Antibody variants against a CBS domain protein

The target was a CBS domain protein from Pseudonocardiaceae.

Target sequence: MSPTSTPSAAATTAVREVVDRNLATVEPDATLQDVAEELALDEIGVVVVQHGHEPIGLISERDLVTVLASGGDLETQATDLMTVDLVTAGEDTSVADVGRLMVDARVRHVLVRGPGERDDPDNGPVTGIVSMRDVVRFLLDDLG

Starting antibody Fv, numbered sequentially along each chain: VH: EVTLKESGPALVKPTQTLTLTCTFSGFSASNSTGLLGWIRQPPGKALEWLANIVGKDFNYYNPSLKNRLTISKDTSKNQVVLTMTNMDPVDTATYYCARSNSNAFDVWGQGTMVTVSS VL: DIQMTQSPSSLSASVGDRVTITCLASEDIDYALAWYQQKPGKAPKLLIYAADNLESGVPSRFSGSGSGTDYTLTISSLQPEDFATYYCQQFKVSLWTFGGGTKVEIK

Backbone model:
Amino acid sequence: MSPTSTPSAAATTAVREVVDRNLATVEPDATLQDVAEELALDEIGVVVVQHGHEPIGLISERDLVTVLASGGDLETQATDLMTVDLVTAGEDTSVADVGRLMVDARVRHVLVRGPGERDDPDNGPVTGIVSMRDVVRFLLDDLG
Amino acid sequence: EVTLKESGPALVKPTQTLTLTCTFSGFSASNSTGLLGWIRQPPGKALEWLANIVGKDFNYYNPSLKNRLTISKDTSKNQVVLTMTNMDPVDTATYYCARSNSNAFDVWGQGTMVTVSS
Amino acid sequence: DIQMTQSPSSLSASVGDRVTITCLASEDIDYALAWYQQKPGKAPKLLIYAADNLESGVPSRFSGSGSGTDYTLTISSLQPEDFATYYCQQFKVSLWTFGGGTKVEIK
Repeated sequence: MSPTSTPSAAATTAVREVVDRNLATVEPDATLQDVAEELALDEIGVVVVQHGHEPIGLISERDLVTVLASGGDLETQATDLMTVDLVTAGEDTSVADVGRLMVDARVRHVLVRGPGERDDPDNGPVTGIVSMRDVVRFLLDDLG
Repeated sequence: EVTLKESGPALVKPTQTLTLTCTFSGFSASNSTGLLGWIRQPPGKALEWLANIVGKDFNYYNPSLKNRLTISKDTSKNQVVLTMTNMDPVDTATYYCARSNSNAFDVWGQGTMVTVSS
Repeated sequence: DIQMTQSPSSLSASVGDRVTITCLASEDIDYALAWYQQKPGKAPKLLIYAADNLESGVPSRFSGSGSGTDYTLTISSLQPEDFATYYCQQFKVSLWTFGGGTKVEIK
């Protein structure tokens, strides 16, 4: 019996191959002004709120627009507006599994973590971010 | 298996400080992406979120109650502790501990009823 | 703050009926919504996460739908054990909020 399929590149390629290492971050005491300045430089369209080395939230360009449209101002604190239940994956997670995670969790971004400690290997530092656009681009390139 | 259990006094007098403990098992207290939180429900009323602890030590509180609340995590005991100062009869409620993992409170404790009366 | 308005506050229906419960957010929450079932004297139980994903072990007669500000929980064929109060909850921003709840009574 011969194999009838070859695993896709997405199923066999680790997400570290497509991750964006240029992570835009702010501290928890940042204002929307600070977030807007970071977003102006960031093609990924999201800023990570970090406390020490821990990601605690995300703020997207859409979030910023929504707040300003609702009458918020630039002095609003990032921690009041951020999404706190972040979706993460380890660097060895396949591109296909990251894509599945995005679909199931309804997120457009997944934070990528480096190696954690021995007793908790999936709690390493955030080393990058991958977007749904990155996953889709990878899948389209794989189709040829 | 992930479990959560609330413990604390069933009766508190007005002005006293309430201390509630949530003991958990089946996951590590050091899980930096998981959320542990407290929610309360007055008898016959809706759920009200109180506080979360995010990652190692970042705390977030319901703004209307933030001056009365403190949440902390003791990783050596697998516990999260909520302290609420200056209790009042309107704070009578069932208090729940819950875990959020990717977009929802997926595990809840059974809750503990706290009555505040003279 | 994102306010969650649930409707109706209560309803009565017969076994086998299709039931819908709506949740309106005061601003776009981009699918960051969960649905919970709570029976009297019990803790809430997660039914639906991320607007339309069924939690493991939840019967397939439950479904979620919606986008933007408008979300719906549907029970396709109401069963006697579905007598409960249902809550929506947004997790888009750090100030998590619940809807006011919908009590479902079976006639």

Every structure and binding effect described here was computed rather than measured.

Step 1. The first swap was heavy p.Tyr60Ile, in CDR-H2. According to the prediction, this variant bound the target far better than the starting design, and it became the current lead. The tyrosine had rested against target Thr79 and hydrogen-bonded to its backbone, whereas isoleucine only grazed target Val84. Elsewhere, heavy Ser32 gained a hydrogen bond to the backbone of target Asp122, heavy Val54 reached target Val84, and light Glu27 met target Ser70, while heavy Asp57 lost its bond to target His51. The isoleucine's own contact hardly explained the gain; perhaps the smaller side chain let the surrounding loops settle better.

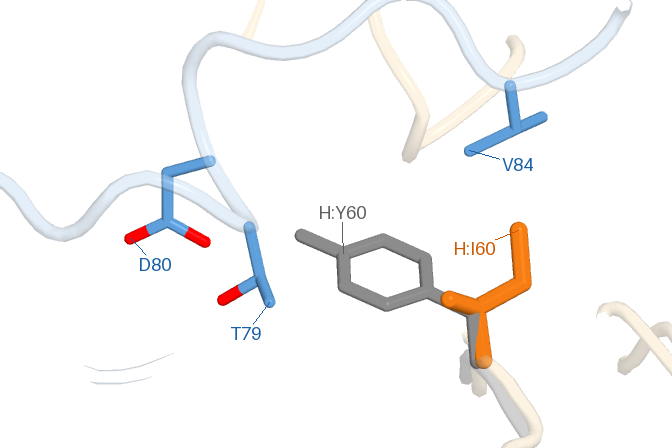
Heavy p.Tyr60Ile, with the old side chain in gray, the new one in orange, and target Thr79, Asp80 and Val84 in blue. Each close-up shows one of several predicted models, with close polar atoms joined by dashes; the text follows the consensus of the predictions, so the two can differ.

Step 2. Owing to heavy p.Phe58Asn, also in CDR-H2, the modelled complex weakened greatly relative to the current lead. The phenylalanine had nestled among target Pro28, His51, Ile56 and Thr79. With asparagine, the antibody could not be placed reliably on the target, so there were no new contacts to read. A small polar amide was probably a poor substitute for a broad nonpolar ring.

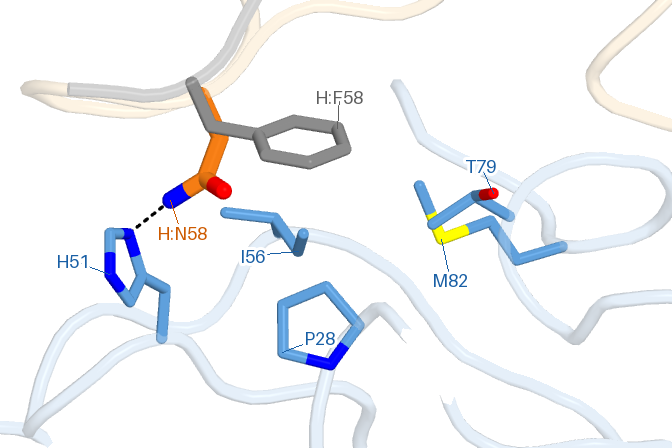
Heavy p.Phe58Asn with target Pro28, His51, Ile56, Thr79 and Met82.

Step 3. The heavy p.Phe58His variant showed a large loss of predicted affinity against the current lead. Histidine still lay against target His51 and Ile56 but no longer reached Pro28 or Thr79, and the contacts that heavy Ser32 and Val54 had gained in step 1 disappeared. A flat ring alone seemed insufficient when that ring was smaller and more polar.

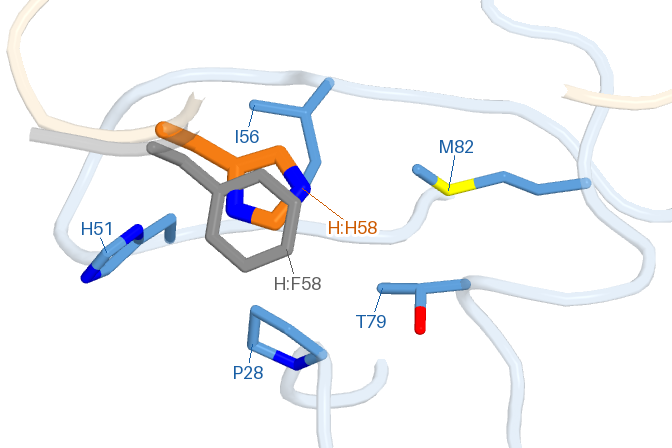
Heavy p.Phe58His with target Pro28, His51, Ile56, Thr79 and Met82.

Step 4. With light p.Lys92Leu, in CDR-L3, computed binding came out far weaker than for the current lead. Lysine had formed a salt bridge with Asp63, on a target helix, while its backbone hydrogen-bonded to target Thr83. Leucine made neither interaction and merely brushed target Met82 and Thr83. Nearby, light Ser94 stopped leaning on target Met82. Leaving the target's carboxylate without its positive partner was a likely cost.

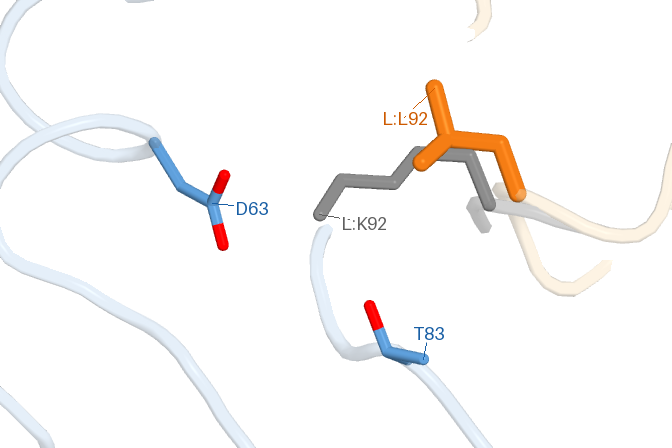
Light p.Lys92Leu beside target Asp63 and Thr83.

Step 5. With light p.Asp52Trp in CDR-L2 and light p.Lys92Gln together, the predicted complex seemed much more loosely bound than that of the current lead. Tryptophan lay against target Arg106, where aspartate had made a salt bridge. Glutamine kept the backbone bond to target Thr83 but offered target Asp63 only a neutral hydrogen bond. Each swap preserved contact while giving up a charge pair, which suggested that charge mattered, although their effects could not be separated.

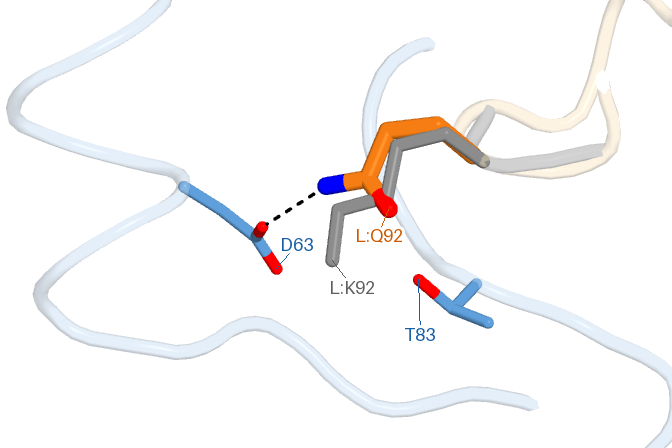
Light p.Lys92Gln beside target Asp63 and Thr83.

Step 6. This step combined heavy p.Leu35Met in CDR-H1 with light p.Asp30Arg in CDR-L1. According to the prediction, the variant bound worse than the current lead. Methionine touched target Val84, where leucine had touched Asp85. Light Asp30 had formed salt bridges with target Arg62 and Arg108; arginine instead put a positive charge beside Arg62, and the neighbouring light Asp28 lost its own bridge to that residue. Repulsion was a plausible cause, though the methionine may have contributed.

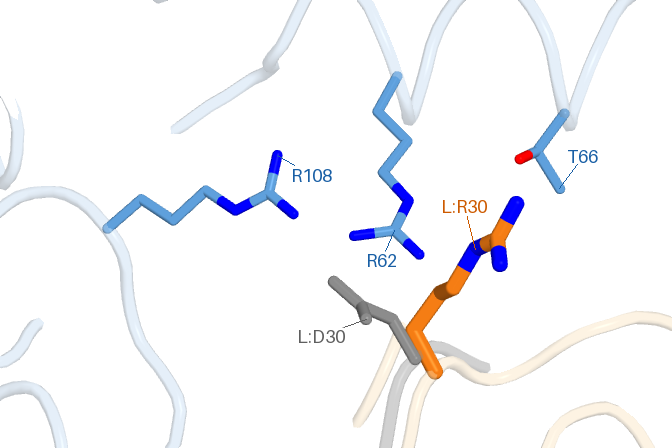
Light p.Asp30Arg with target Arg62, Thr66 and Arg108.

Step 7. Owing to the pairing of heavy p.Lys56Tyr in CDR-H2 and heavy p.Asn103Trp in CDR-H3, the modelled complex weakened relative to the current lead. The backbone of heavy Lys56 had bonded to target Glu54, whereas tyrosine found no lasting partner. Tryptophan reached target Val87, Ala105 and Val107 but gave up the backbone hydrogen bond that asparagine had made to target Asp85. The added hydrophobic contact apparently did not repay what the pair of swaps cost.

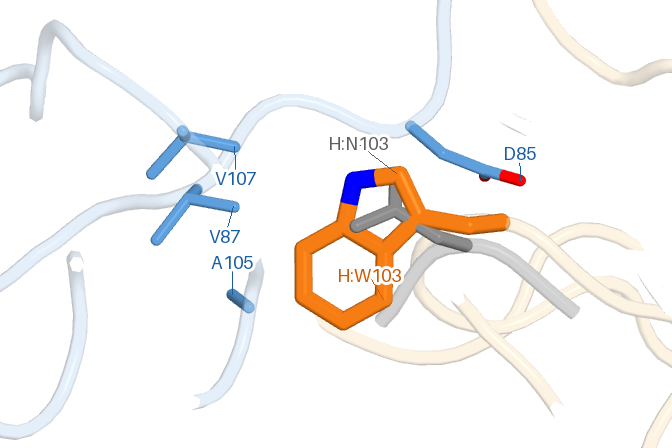
Heavy p.Asn103Trp with target Asp85, Val87, Ala105 and Val107.

Step 8. The variant carrying heavy p.Thr33Ile in CDR-H1 and light p.Asp28Leu in CDR-L1 lost predicted affinity against the current lead. Heavy Thr33 had no persistent contact in that lead, and isoleucine only skimmed target Arg113 and Asn123. On the light chain, leucine exchanged a salt bridge with target Arg62 for contact with Thr66. That lost charge pair was a reasonable suspect, but neither swap was tested alone.

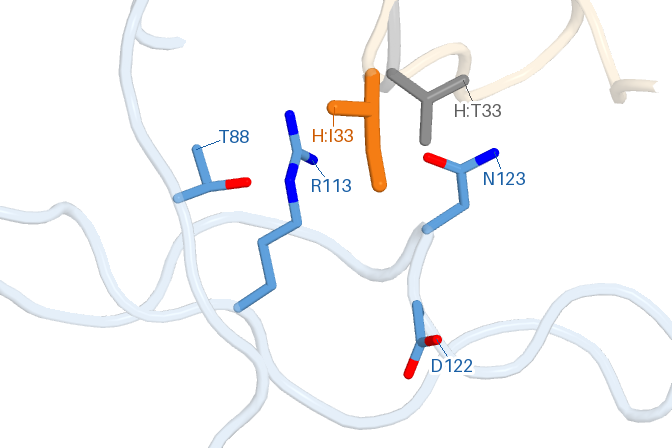
Heavy p.Thr33Ile with target Thr88, Arg113, Asp122 and Asn123.

Step 9. With heavy p.Lys56Tyr by itself, computed binding came out about equal to that of the current lead, which was retained. This time the bond to target Glu54 survived, as a backbone interaction can when the side chain changes. Heavy Ser32 switched from target Asp122 to Arg113 with no evident net cost. The result pointed to heavy Trp103, alone or in combination, as the trouble in step 7.

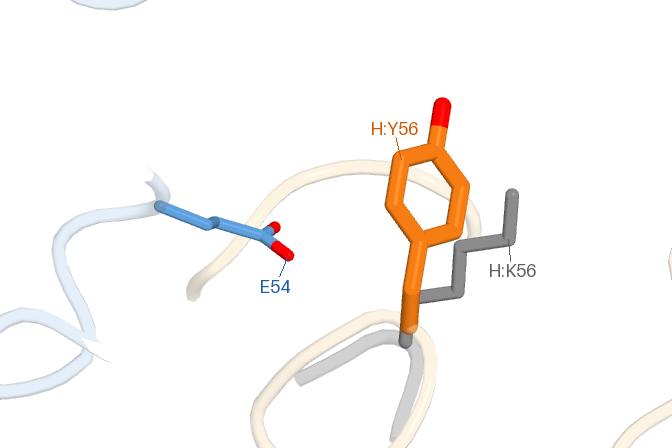
Heavy p.Lys56Tyr beside target Glu54.

Step 10. With heavy p.Phe58Tyr and light p.Asp30Ser, the predicted complex seemed more loosely bound than that of the current lead. Tyrosine stayed against target His51, Ile56 and Thr79 and added Met82, but it lost Pro28, as histidine had. Serine scarcely reached target Arg62 and could not replace the salt bridges to Arg62 and Arg108. Light Ser94 also lost its backbone bond with target Met82. The ring's added hydroxyl, the missing charge, or both could have been responsible.

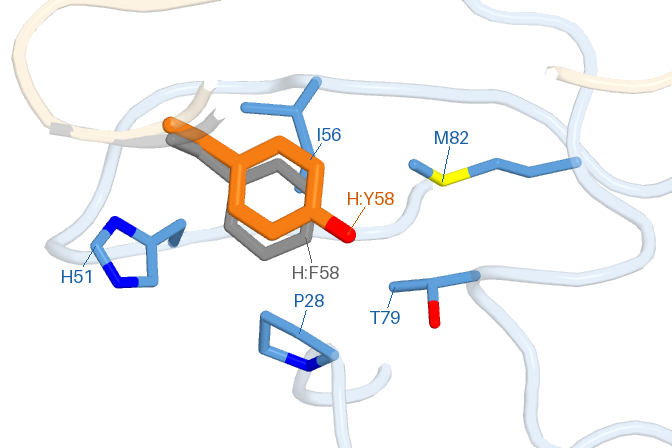
Heavy p.Phe58Tyr with target Pro28, His51, Ile56, Thr79 and Met82.

Step 11. Next came heavy p.Ser30Asp in CDR-H1 with light p.Lys92Asn. According to the prediction, this variant bound far worse than the current lead, and no trustworthy arrangement of the complex emerged. Heavy Ser30 had hydrogen-bonded to target Asp120 and Asn123, so aspartate may have set one negative charge against another. Asparagine at light position 92 also removed the charge facing target Asp63. Without a reliable structure, both explanations remained conjecture.

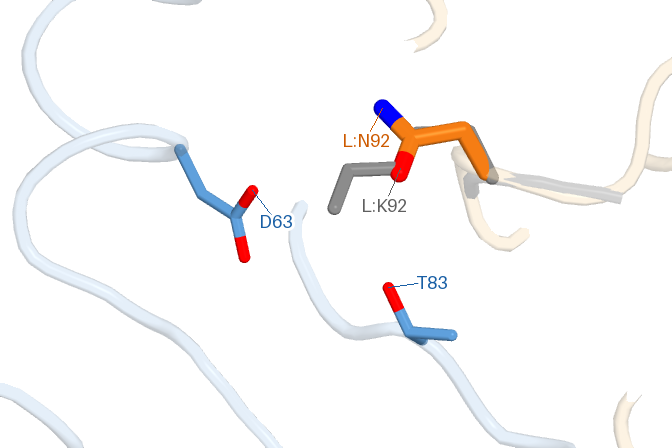
Light p.Lys92Asn, overlaid on the earlier design's pose, with target Asp63 and Thr83.

Step 12. Owing to light p.Lys92Arg, the modelled complex weakened relative to the current lead, though less than it had with leucine. Arginine preserved the salt bridge to target Asp63, but the backbone bond to target Thr83 disappeared, as did the one between light Ser94 and target Met82. Charge therefore seemed only part of the requirement: the slimmer lysine probably reached Asp63 while leaving CDR-L3 aligned with the target loop.

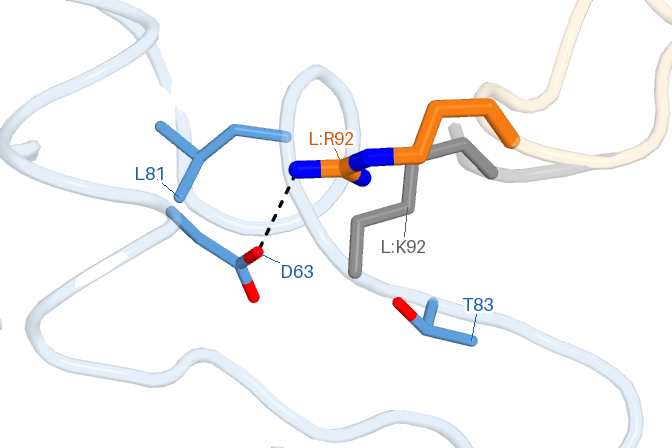
Light p.Lys92Arg with target Asp63, Leu81 and Thr83.

Step 13. The light p.Asp52Glu variant roughly matched the current lead in predicted affinity and was not carried forward. Glutamate maintained the salt bridge with target Arg106, whose flexible side chain presumably accommodated the extra length. Heavy Ser32 lost target Asp122 and light Glu27 lost target Ser70, suggesting that these contacts from step 1 were dispensable.

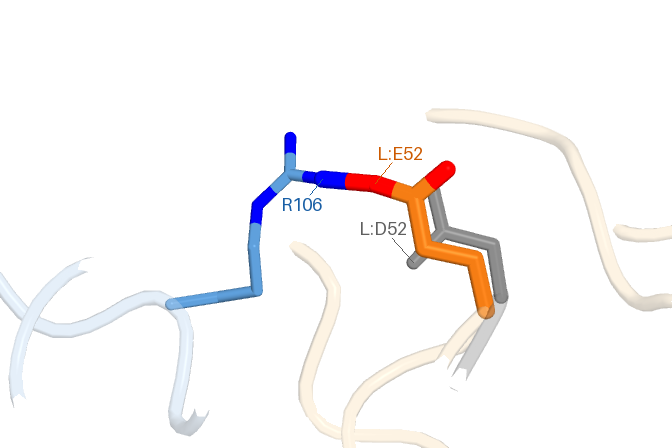
Light p.Asp52Glu beside target Arg106.

Step 14. With light p.Val93Pro, in CDR-L3, computed binding came out far weaker than for the current lead. Both residues made only glancing contact with target Asp80, Leu81 and Met82. Among the shifts elsewhere, heavy Phe58 gained target Met82 and heavy Val54 lost target Val84. The contacts did not explain so large a drop. Proline's rigid backbone may have strained the loop between light Lys92 and Ser94.

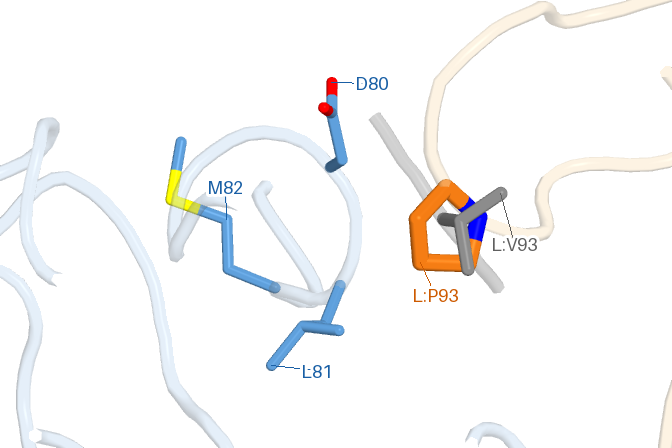
Light p.Val93Pro with target Asp80, Leu81 and Met82.

Step 15. With heavy p.Thr33Gly in CDR-H1 and heavy p.Ser102Tyr in CDR-H3, the predicted complex seemed more tightly bound than that of the current lead, and both swaps were carried forward. Tyrosine kept serine's backbone hydrogen bond to target Asp85 and laid its ring against target Val87. Glycine, like threonine before it, had no lasting contact. Adding nonpolar contact without sacrificing the backbone bond was a plausible benefit, but the credit belonged to the pair.

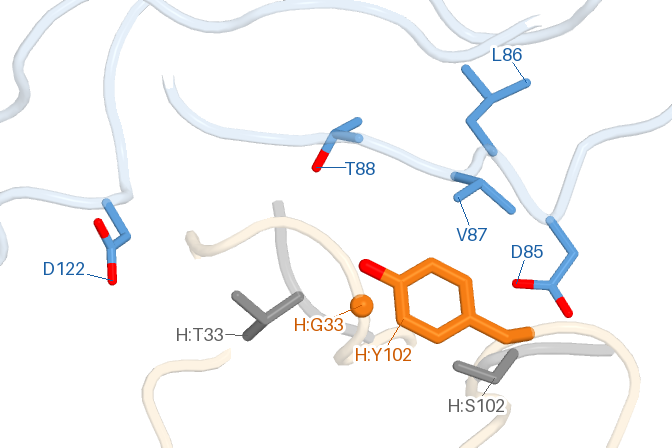
Heavy p.Ser102Tyr and p.Thr33Gly with target Asp85, Leu86, Val87, Thr88 and Asp122.

Step 16. This step paired heavy p.Val54Leu in CDR-H2 with light p.Ser94Lys in CDR-L3. According to the prediction, the variant bound far worse than the current lead from step 15. Leucine held on to target Val84 but lost Ile56. Lysine gained a salt bridge with target Asp80, yet serine's hydrogen bonds to the backbone of target Thr79 and Met82 vanished, along with the bond from light Lys92 to target Thr83. A new charge pair apparently could not offset the combined loss of close fit.

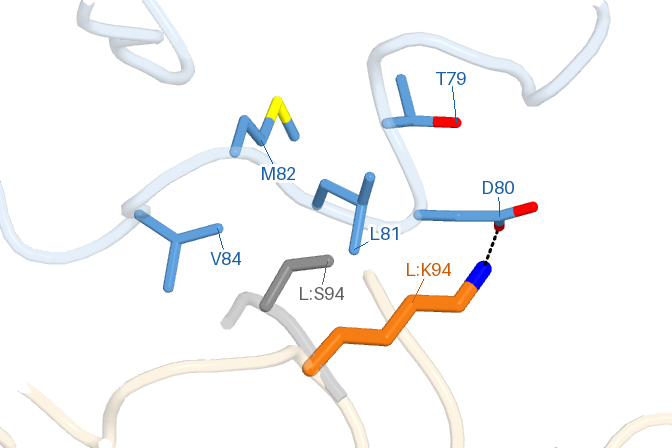
Light p.Ser94Lys with target Thr79, Asp80, Leu81, Met82 and Val84.

Step 17. The heavy p.Asn103Gly variant gained predicted affinity over the current lead and replaced it. Glycine gave up asparagine's hydrogen bond to the backbone of target Ala105 but kept its own backbone bond to target Asp85. Elsewhere, heavy Asp57 regained its bond to target His51, and heavy Phe58 reached target Met82. Taken with the tryptophan of step 7, this suggested that backbone placement mattered more here than side-chain contact.

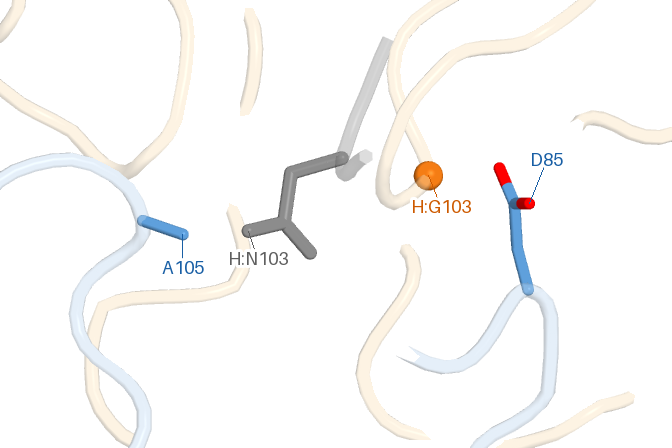
Heavy p.Asn103Gly beside target Asp85 and Ala105.

The best design overall came from step 17 and was predicted to bind far better than the start. It carried heavy p.Thr33Gly, p.Tyr60Ile, p.Ser102Tyr and p.Asn103Gly, with the light chain unchanged.

Final sequence: VH: EVTLKESGPALVKPTQTLTLTCTFSGFSASNSGGLLGWIRQPPGKALEWLANIVGKDFNIYNPSLKNRLTISKDTSKNQVVLTMTNMDPVDTATYYCARSNYGAFDVWGQGTMVTVSS VL: DIQMTQSPSSLSASVGDRVTITCLASEDIDYALAWYQQKPGKAPKLLIYAADNLESGVPSRFSGSGSGTDYTLTISSLQPEDFATYYCQQFKVSLWTFGGGTKVEIK

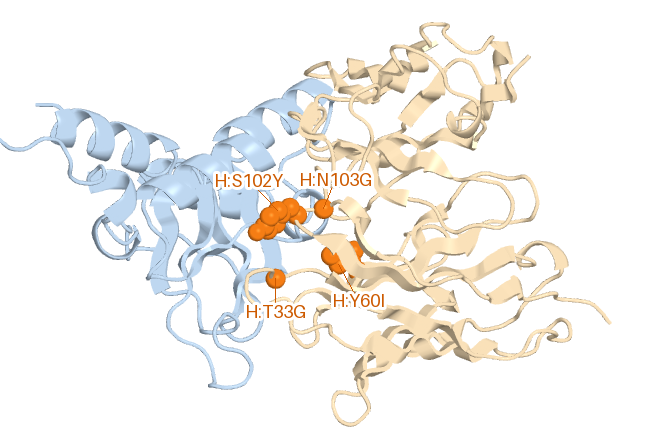
The whole final complex, with the target in pale blue, the antibody in pale orange, and the side chains that differ from the start as orange spheres.

The predictions favored a binder that followed the target closely from Thr79 to Val87. Light Lys92 and Ser94 hydrogen-bonded along that stretch, light Trp96 covered target Val84 and Asp85, and heavy Ser100 joined the backbones of heavy residues 102 and 103 in holding target Asp85. On the heavy chain, they favored phenylalanine at 58 for the patch around target Pro28 and Ile56, isoleucine over tyrosine at 60, and glycine at 103. Tyrosine at 102, which finally lay against target Val87 and Leu101, was favored together with glycine at 33.

On the light chain, they favored complementary charges: lysine at 92 for target Asp63, either acidic residue at 52 for target Arg106 and, judging only from paired swaps, aspartates at 28 and 30 for the patch formed by target Arg62 and Arg108. They argued against removing or reversing those charges, a smaller polar residue at heavy 58, proline at light 93, and larger side chains that bought new contacts at the expense of backbone hydrogen bonds.